Researcher: The target is a HAD family phosphatase from Chloroflexota, possibly one domain of it, and the binder is a 75-residue minibinder.

Target: MRLIVLDCDGVISKGEAQPFNPALFARLADLNRRARRGEAVPAVTLNTGRPSPYVEAVMQAIEGWQPALFENGAGMYLPGPYQFKTTPLLTQTHKTALRQIVQRLDREFVQPGHLYWQPGKSVCHSLFAHPPRTISEFLPDVQATVAQISADFVAVPAVLALNIYPAHITKGSGLRWLAGEAGIAPAEMGGVGDSSSDVDFLRLVGRPAAPANATGDVKSVAEFVASGENAAGLLQILDYWQV

Starting binder: MKRRRTFIFKVDGNRVRQYDAATGELLETYDIPPGPSLRQVAEALANLVEYLRGVPARVIAVEDDGTITVEADEN

Predicted starting complex, target first:
Amino acid sequence: MRLIVLDCDGVISKGEAQPFNPALFARLADLNRRARRGEAVPAVTLNTGRPSPYVEAVMQAIEGWQPALFENGAGMYLPGPYQFKTTPLLTQTHKTALRQIVQRLDREFVQPGHLYWQPGKSVCHSLFAHPPRTISEFLPDVQATVAQISADFVAVPAVLALNIYPAHITKGSGLRWLAGEAGIAPAEMGGVGDSSSDVDFLRLVGRPAAPANATGDVKSVAEFVASGENAAGLLQILDYWQV
Amino acid sequence: MKRRRTFIFKVDGNRVRQYDAATGELLETYDIPPGPSLRQVAEALANLVEYLRGVPARVIAVEDDGTITVEADEN
């Protein structure tokens, strides 16, 4: 195993606004330092839906030096050269369509005060409704607007948000991009995830694992399922891998 | 009559876990931003279930401990 690729929420932490585990972060940083100096241990990086500022901060905390993925494989952070890249799977046509989608949704839904943007996103955007209104009130109109501009983009509801993203960009497509950038085959990687969005990248890695809080489809592809949740589960996975 | 499927949602901070009530299987985890009341979250979850399954869905119960029960028609 040459690289460990981690989802963030439900793996390194419980989620948004939840504390990180200092002992876990110290252990991940130790792996990264040892791998960088040529020891026979894996480096550690990320594959997350979180935006680039989150990934930059977490990579700094774990002394990460391998490329990291953000916005579900839409972007990559390279700590060494301090560069941020957009996935090569977004063509110029896609980038033009994305700008048109954002501009049209902003004009029709945000500027009138119906919805508001989640800040900090570049490719995979989210819209929220102002309470007491709900995103379900706007879902058909937002979907129609997106579909009118490009068949390659979707608008999908979450609990409280409308997520707008290119349908062909996934954590799996991100992992393939990462493998090429790092020069490490997916078979030489370990992966840890907890939710259905992780299944496609976990099918690609040589050693997939999951914490106890993982969904059933994630557990079914994992070679090892920890008894602990979140960071405690990840520590058990690292012990299982003997790293 | 129509068959029904029941989901249990457990709210834990900014996360919601969805379980199949019959099997206890964890089906999905969702993020929720702070601000909405537990009842507002419950109604949003029922709307999401209805969207994803393409059948009517409704809130059956909202418990003070953050447990939410949603029932969906089947087929």

Where is the site?

Modeller: It spans polar target loops around K14, E16, D194, S196 and G216, and a hydrophobic patch around target P157, V159 and L160. All structures and outcomes here are computed predictions, not assay results.

Researcher: Take each design against the parent sequence, the best so far. What does R15->W do in binder strand 2?

Modeller: Predicted affinity holds steady, so the parent sequence stays. Tryptophan loses the salt bridge to target D194 but keeps the hydrogen bond to target K14's backbone. New packing on target G10, K14, N213 and N230 may compensate.

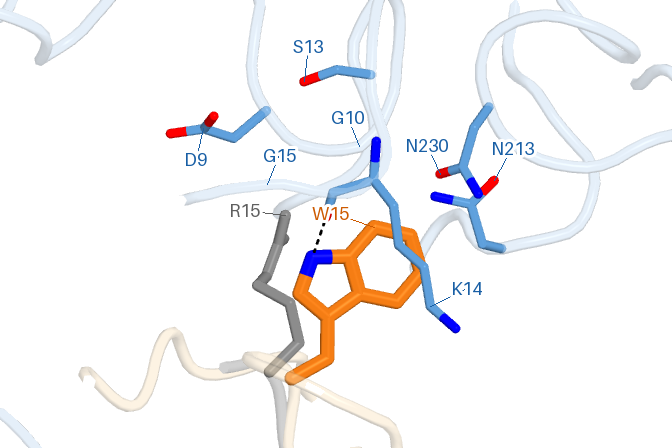
R15->W is shown with the old side chain gray, the new one orange, and target residues, including K14 and N213, blue. The close-ups each come from a single predicted structure, whose polar contacts are dashed; the text goes by what most predictions agree on, which may be fewer bonds.

Researcher: And N14->T + R17->Y?

Modeller: Predicted affinity rises sharply, and both substitutions are kept. Binder loop residue 14 still rests against target E16 and now hydrogen-bonds to its backbone, while binder position 17 stays peripheral. That bond may anchor the loop, though neither substitution is tested alone.

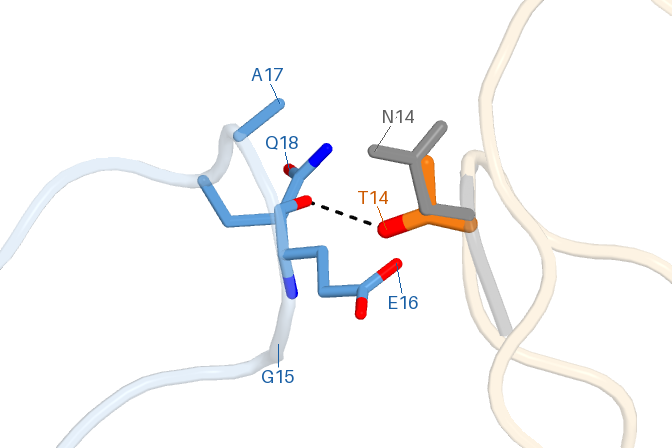
N14->T is shown beside target E16 and A17.

Researcher: What about R15->F + N47->T?

Modeller: The pair is predicted to be very damaging, leaving no reliable bound arrangement. In the parent sequence, R15 pairs with target D194 and N47 hydrogen-bonds to target S136. Phenylalanine lacks the side-chain hydrogen-bond donor that arginine and tryptophan offer, which may contribute.

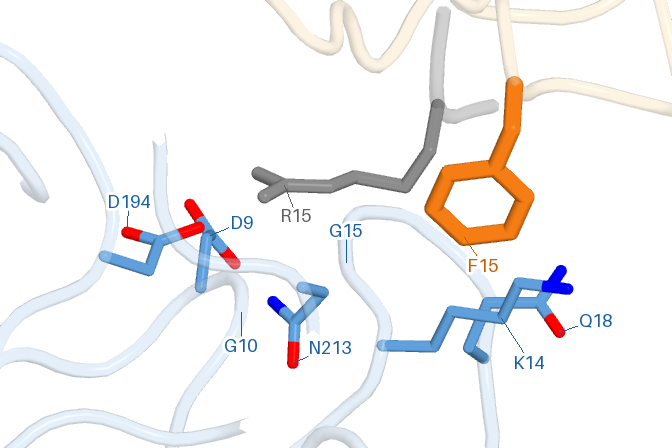
R15->F is shown near target K14 and D194.

Researcher: How does D31->S + S37->P fare?

Modeller: It is predicted to strengthen binding and becomes the parent sequence. In binder strand 3, serine removes a negative charge near target D9 and hydrogen-bonds to target E16, plausibly easing repulsion. Binder position 37 has no lasting contact either way, but could contribute indirectly.

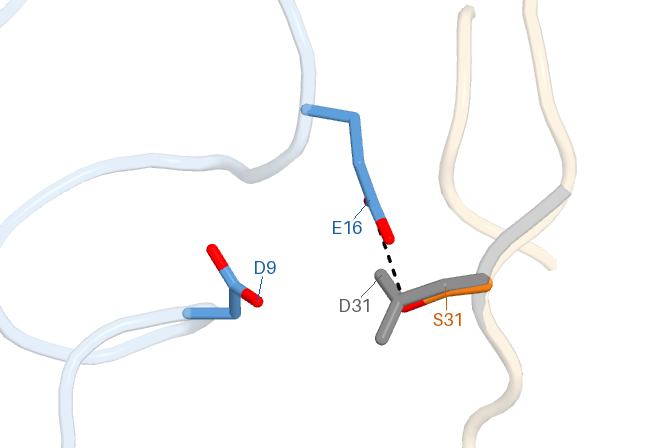
D31->S is shown with target D9 and E16.

Researcher: And R15->D + L48->I?

Modeller: Predicted affinity falls steeply, and the binder's placement becomes uncertain. Aspartate would face the likewise negative target D194, while isoleucine might disturb the helix's fit against target P157, A158 and V159.

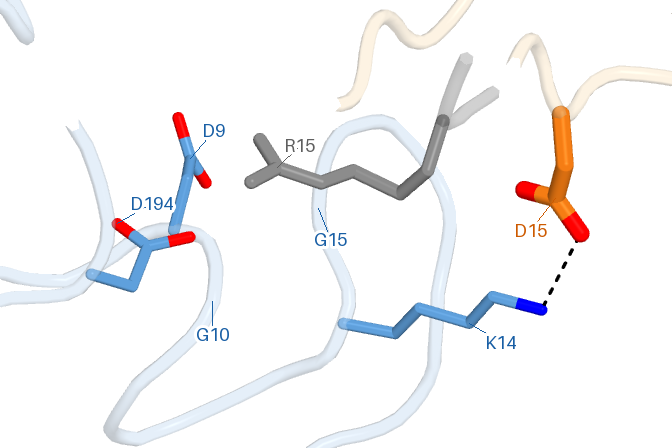
R15->D is shown near target D9, K14 and D194.

Researcher: What follows from E28->D + S31->D?

Modeller: This design is predicted to weaken binding. Binder residue 28 loses its hydrogen bonds to target S196, probably because aspartate is too short. Binder residue 31 gives up its bond to target E16 and again puts negative charge near target D9.

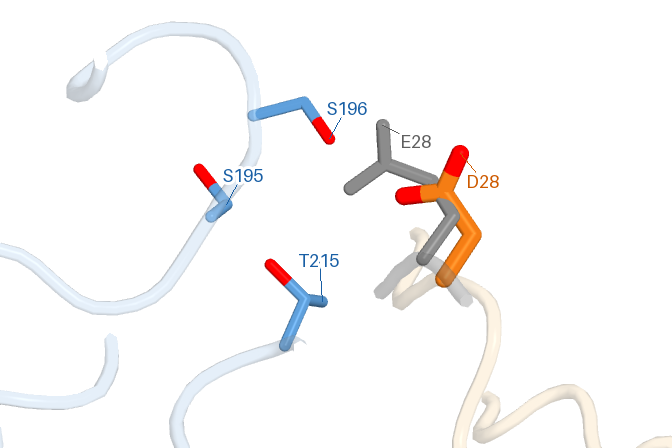
E28->D is shown beside target S196 and T215.

Researcher: What about T14->R + P33->F?

Modeller: Together they are predicted to diminish binding. Arginine lies against target E16 and A17 but lacks threonine's hydrogen bond to the backbone. Phenylalanine adds target F128 to the existing contact with target L160, so extra packing need not mean improvement.

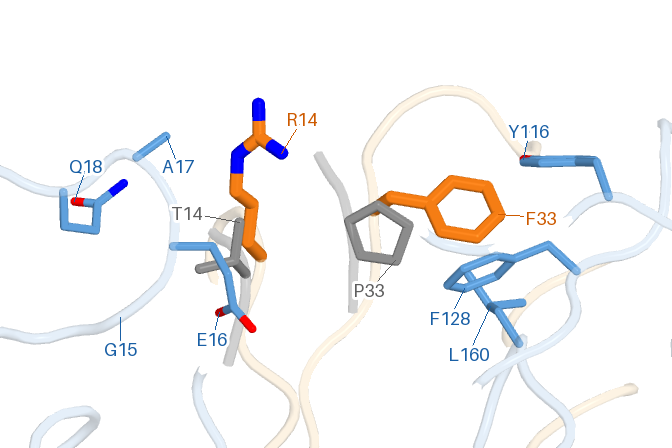
T14->R + P33->F is shown with target E16, A17, F128 and L160.

Researcher: And T29->I + P33->A?

Modeller: They are predicted to be tolerated, but are not kept. Isoleucine settles against target D194 and T215, while binder loop positions 33 and 36 loosen their hold on target L160. Gain and loss may cancel.

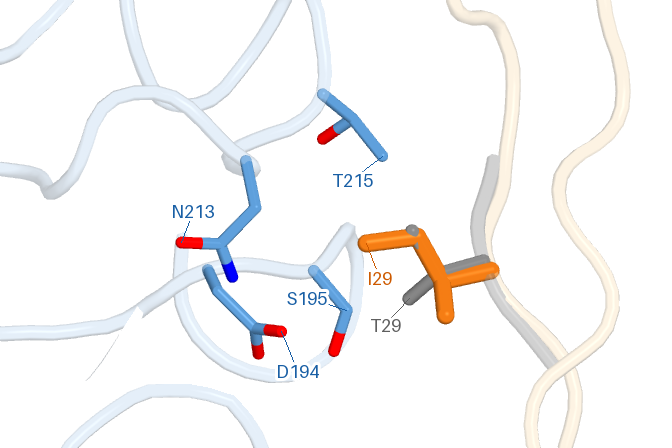
T29->I is shown near target D194 and T215.

Researcher: What does Q40->I do in the binder helix?

Modeller: It leaves predicted affinity about the same. Glutamine only grazes target P131 and L160, whereas isoleucine meets target P132, without evident benefit.

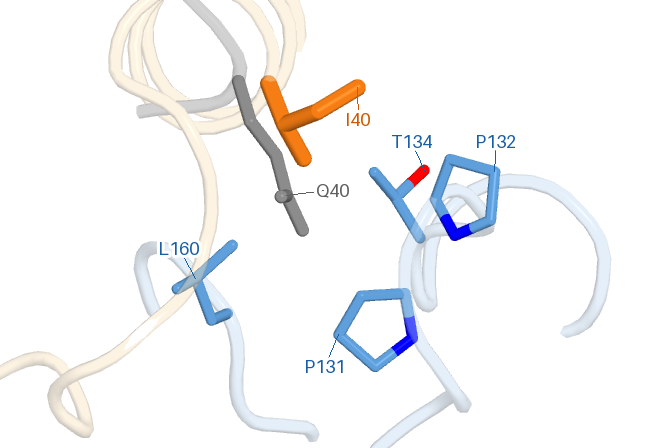
Q40->I is shown with target P131, P132 and L160.

Researcher: How about R15->E + L26->P?

Modeller: These are predicted to weaken binding greatly, and no dependable complex emerges. Glutamate reverses the charge facing target D194. Binder L26 touches target T215 and shares a backbone hydrogen bond with target G216, which proline, rigid and lacking an amide hydrogen, could disrupt.

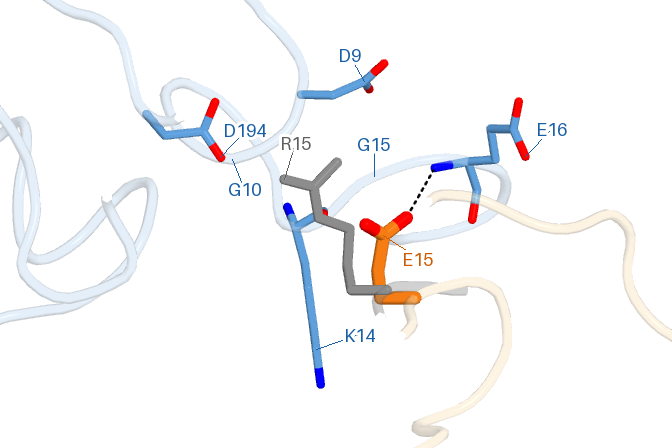
R15->E is shown near target K14, E16 and D194.

Researcher: And E25->N + Y30->F?

Modeller: Predicted affinity falls. Binder residue 25 loses a faint contact with target G216, and the ring at 30 still sits on target V159 without its hydroxyl. The contacts don't clearly explain the decline.

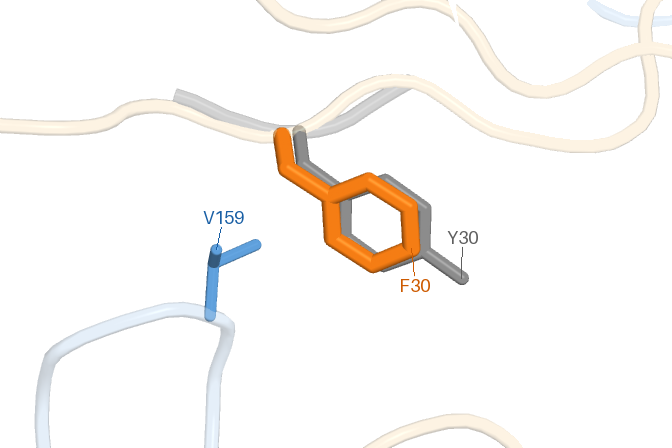
Y30->F is shown beside target V159.

Researcher: What happens with D12->A + E25->R?

Modeller: The design is predicted to diminish binding. Alanine removes strand 1's salt bridge to target K14, while arginine gains packing and a hydrogen bond to target G216's backbone. The lost bridge may matter, but the effects aren't separated.

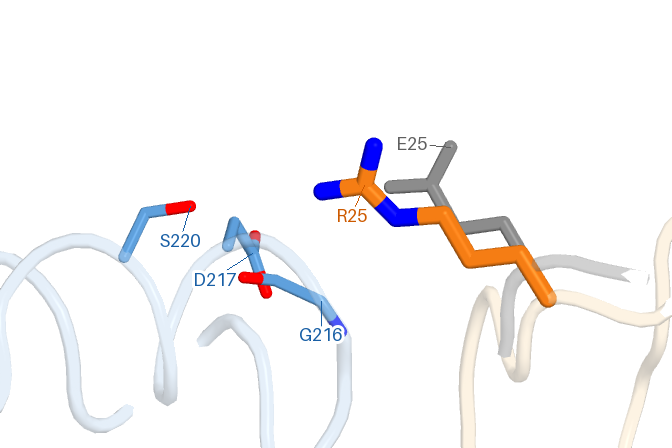
E25->R is shown with target G216 and D217.

Researcher: And T29->L + I32->R?

Modeller: Predicted affinity falls sharply, with no trustworthy placement. Binder I32 normally lies on hydrophobic target V159 and L160, a poor setting for a charge. That seems the likelier cause, since binder T29 makes little contact and isoleucine is accommodated there.

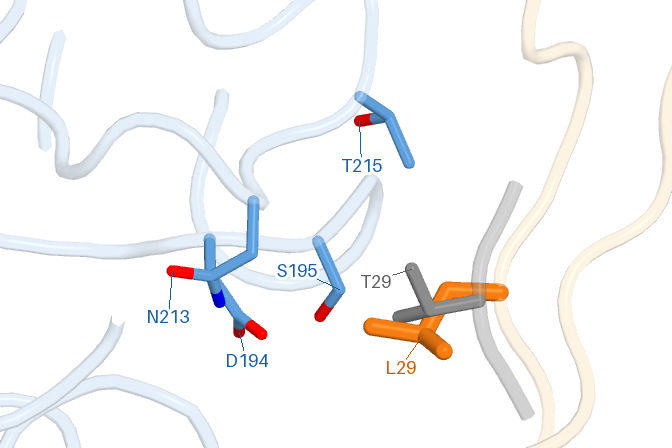
T29->L is shown near target D194 and T215.

Researcher: What about N47->T + L48->Y?

Modeller: This helix pair is predicted to be highly damaging. Threonine moves closer to target S136, but tyrosine loses leucine's contact with target V159, and binder Y51 loses its hydrogen bond to target Q143. The larger ring may displace the helix.

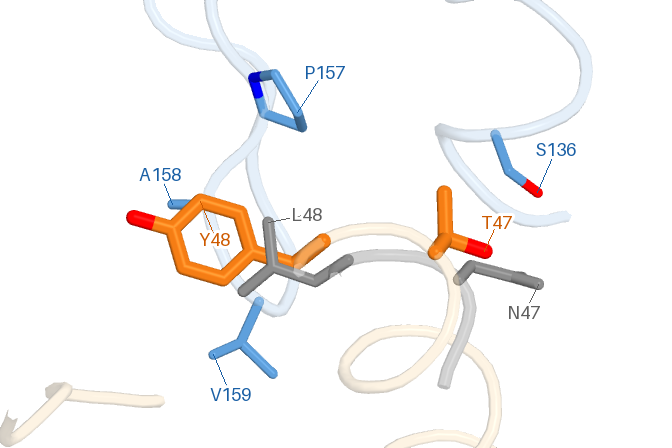
N47->T + L48->Y is shown with target S136, P157, A158 and V159.

Researcher: And L45->M + Y51->R?

Modeller: They are predicted to diminish binding greatly. Methionine preserves the contact with target V159. Arginine still reaches target L139 but loses tyrosine's packing on target P157 and bond to target Q143, suggesting that a ring with a polar tip fits better.

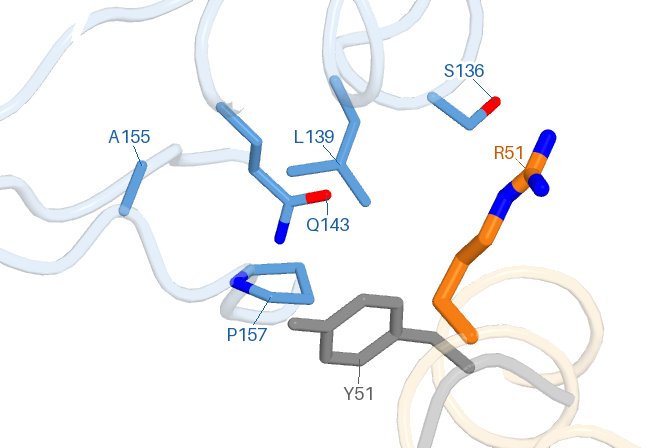
Y51->R is shown beside target L139, Q143 and P157.

Researcher: How does G35->D + N47->L compare?

Modeller: Predicted affinity is essentially unchanged. Binder position 35 has no steady partner, and 47 only brushes target S136, before and after. Binder L48 loses contact with target A158 at no apparent cost.

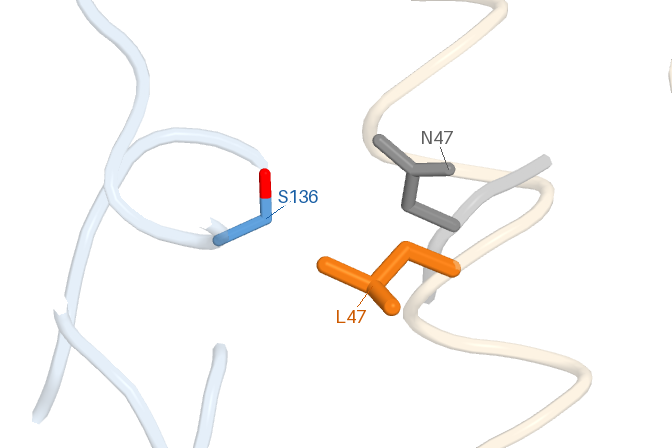
N47->L is shown beside target S136.

Researcher: And D12->G + L27->Y?

Modeller: The pair is predicted to be tolerated, and the parent sequence stays. Binder position 27 remains marginal, while target K14 loses its salt bridge with binder residue 12 and its hydrogen bond from binder R15. Neither link therefore appears indispensable.

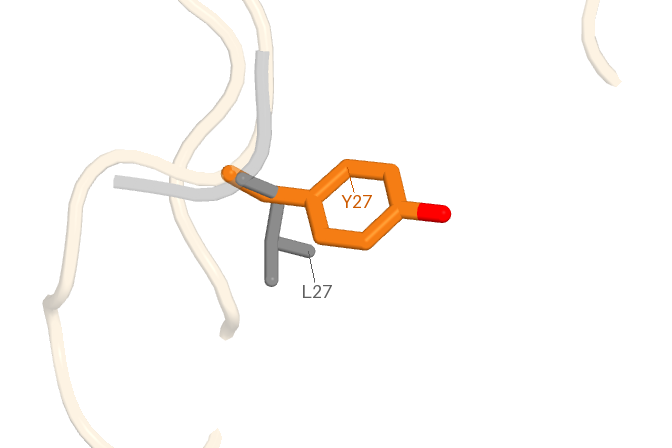
L27->Y is shown with no target residue close enough to draw.

Researcher: What does P36->S do?

Modeller: It is predicted to boost binding and is kept. Proline rests on target L160, whereas serine scarcely reaches it, so the contacts don't explain the gain. Perhaps a less constrained binder loop settles more easily.

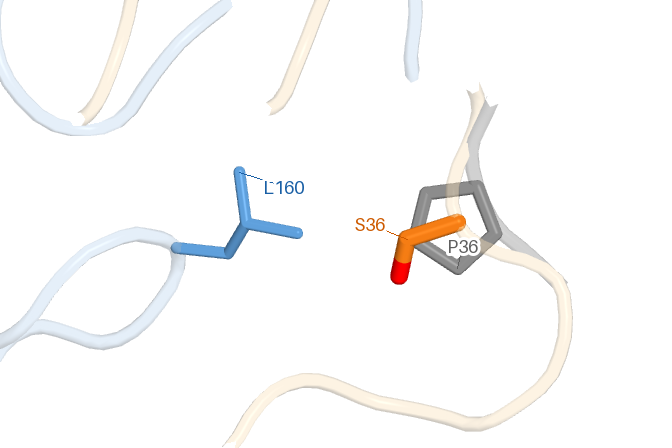
P36->S is shown beside target L160.

Researcher: Which design is best overall?

Modeller: The one carrying N14->T + R17->Y + D31->S + P36->S + S37->P. Its predicted affinity is far above the starting binder's, and its interface is modelled with confidence.

Final binder: MKRRRTFIFKVDGTRVYQYDAATGELLETYSIPPGSPLRQVAEALANLVEYLRGVPARVIAVEDDGTITVEADEN

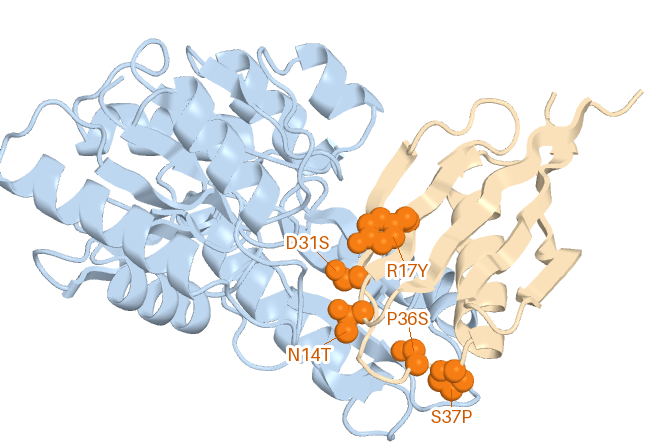
The final complex shows the target pale blue, the binder pale orange, and side chains differing from the start as orange spheres.

Researcher: What does this target want from a binder?

Modeller: The predictions favor hydrophobic side chains around target V159 and L160, supplied by binder Y30, I32, P33, A44, L45 and L48. Beside them, binder Y51 offers a ring for target L139 and P157 and a hydroxyl for target Q143.

On the polar side, they favor small hydrogen-bonding residues, binder T14 and S31, against target E16. Binder E28 has the length to reach target S196, and binder L26 offers its backbone to target G216. Binder R15 suits the acidic surroundings, pairing with target D194 in earlier designs and target E16 in the final one, though tryptophan is tolerated there.

They disfavor acidic residues at binder positions 15 and 31, phenylalanine at 15, proline at 26, a shorter side chain at 28, arginine at 32 or 51, and tyrosine at 48. Each of these cautions is an inference from paired substitutions.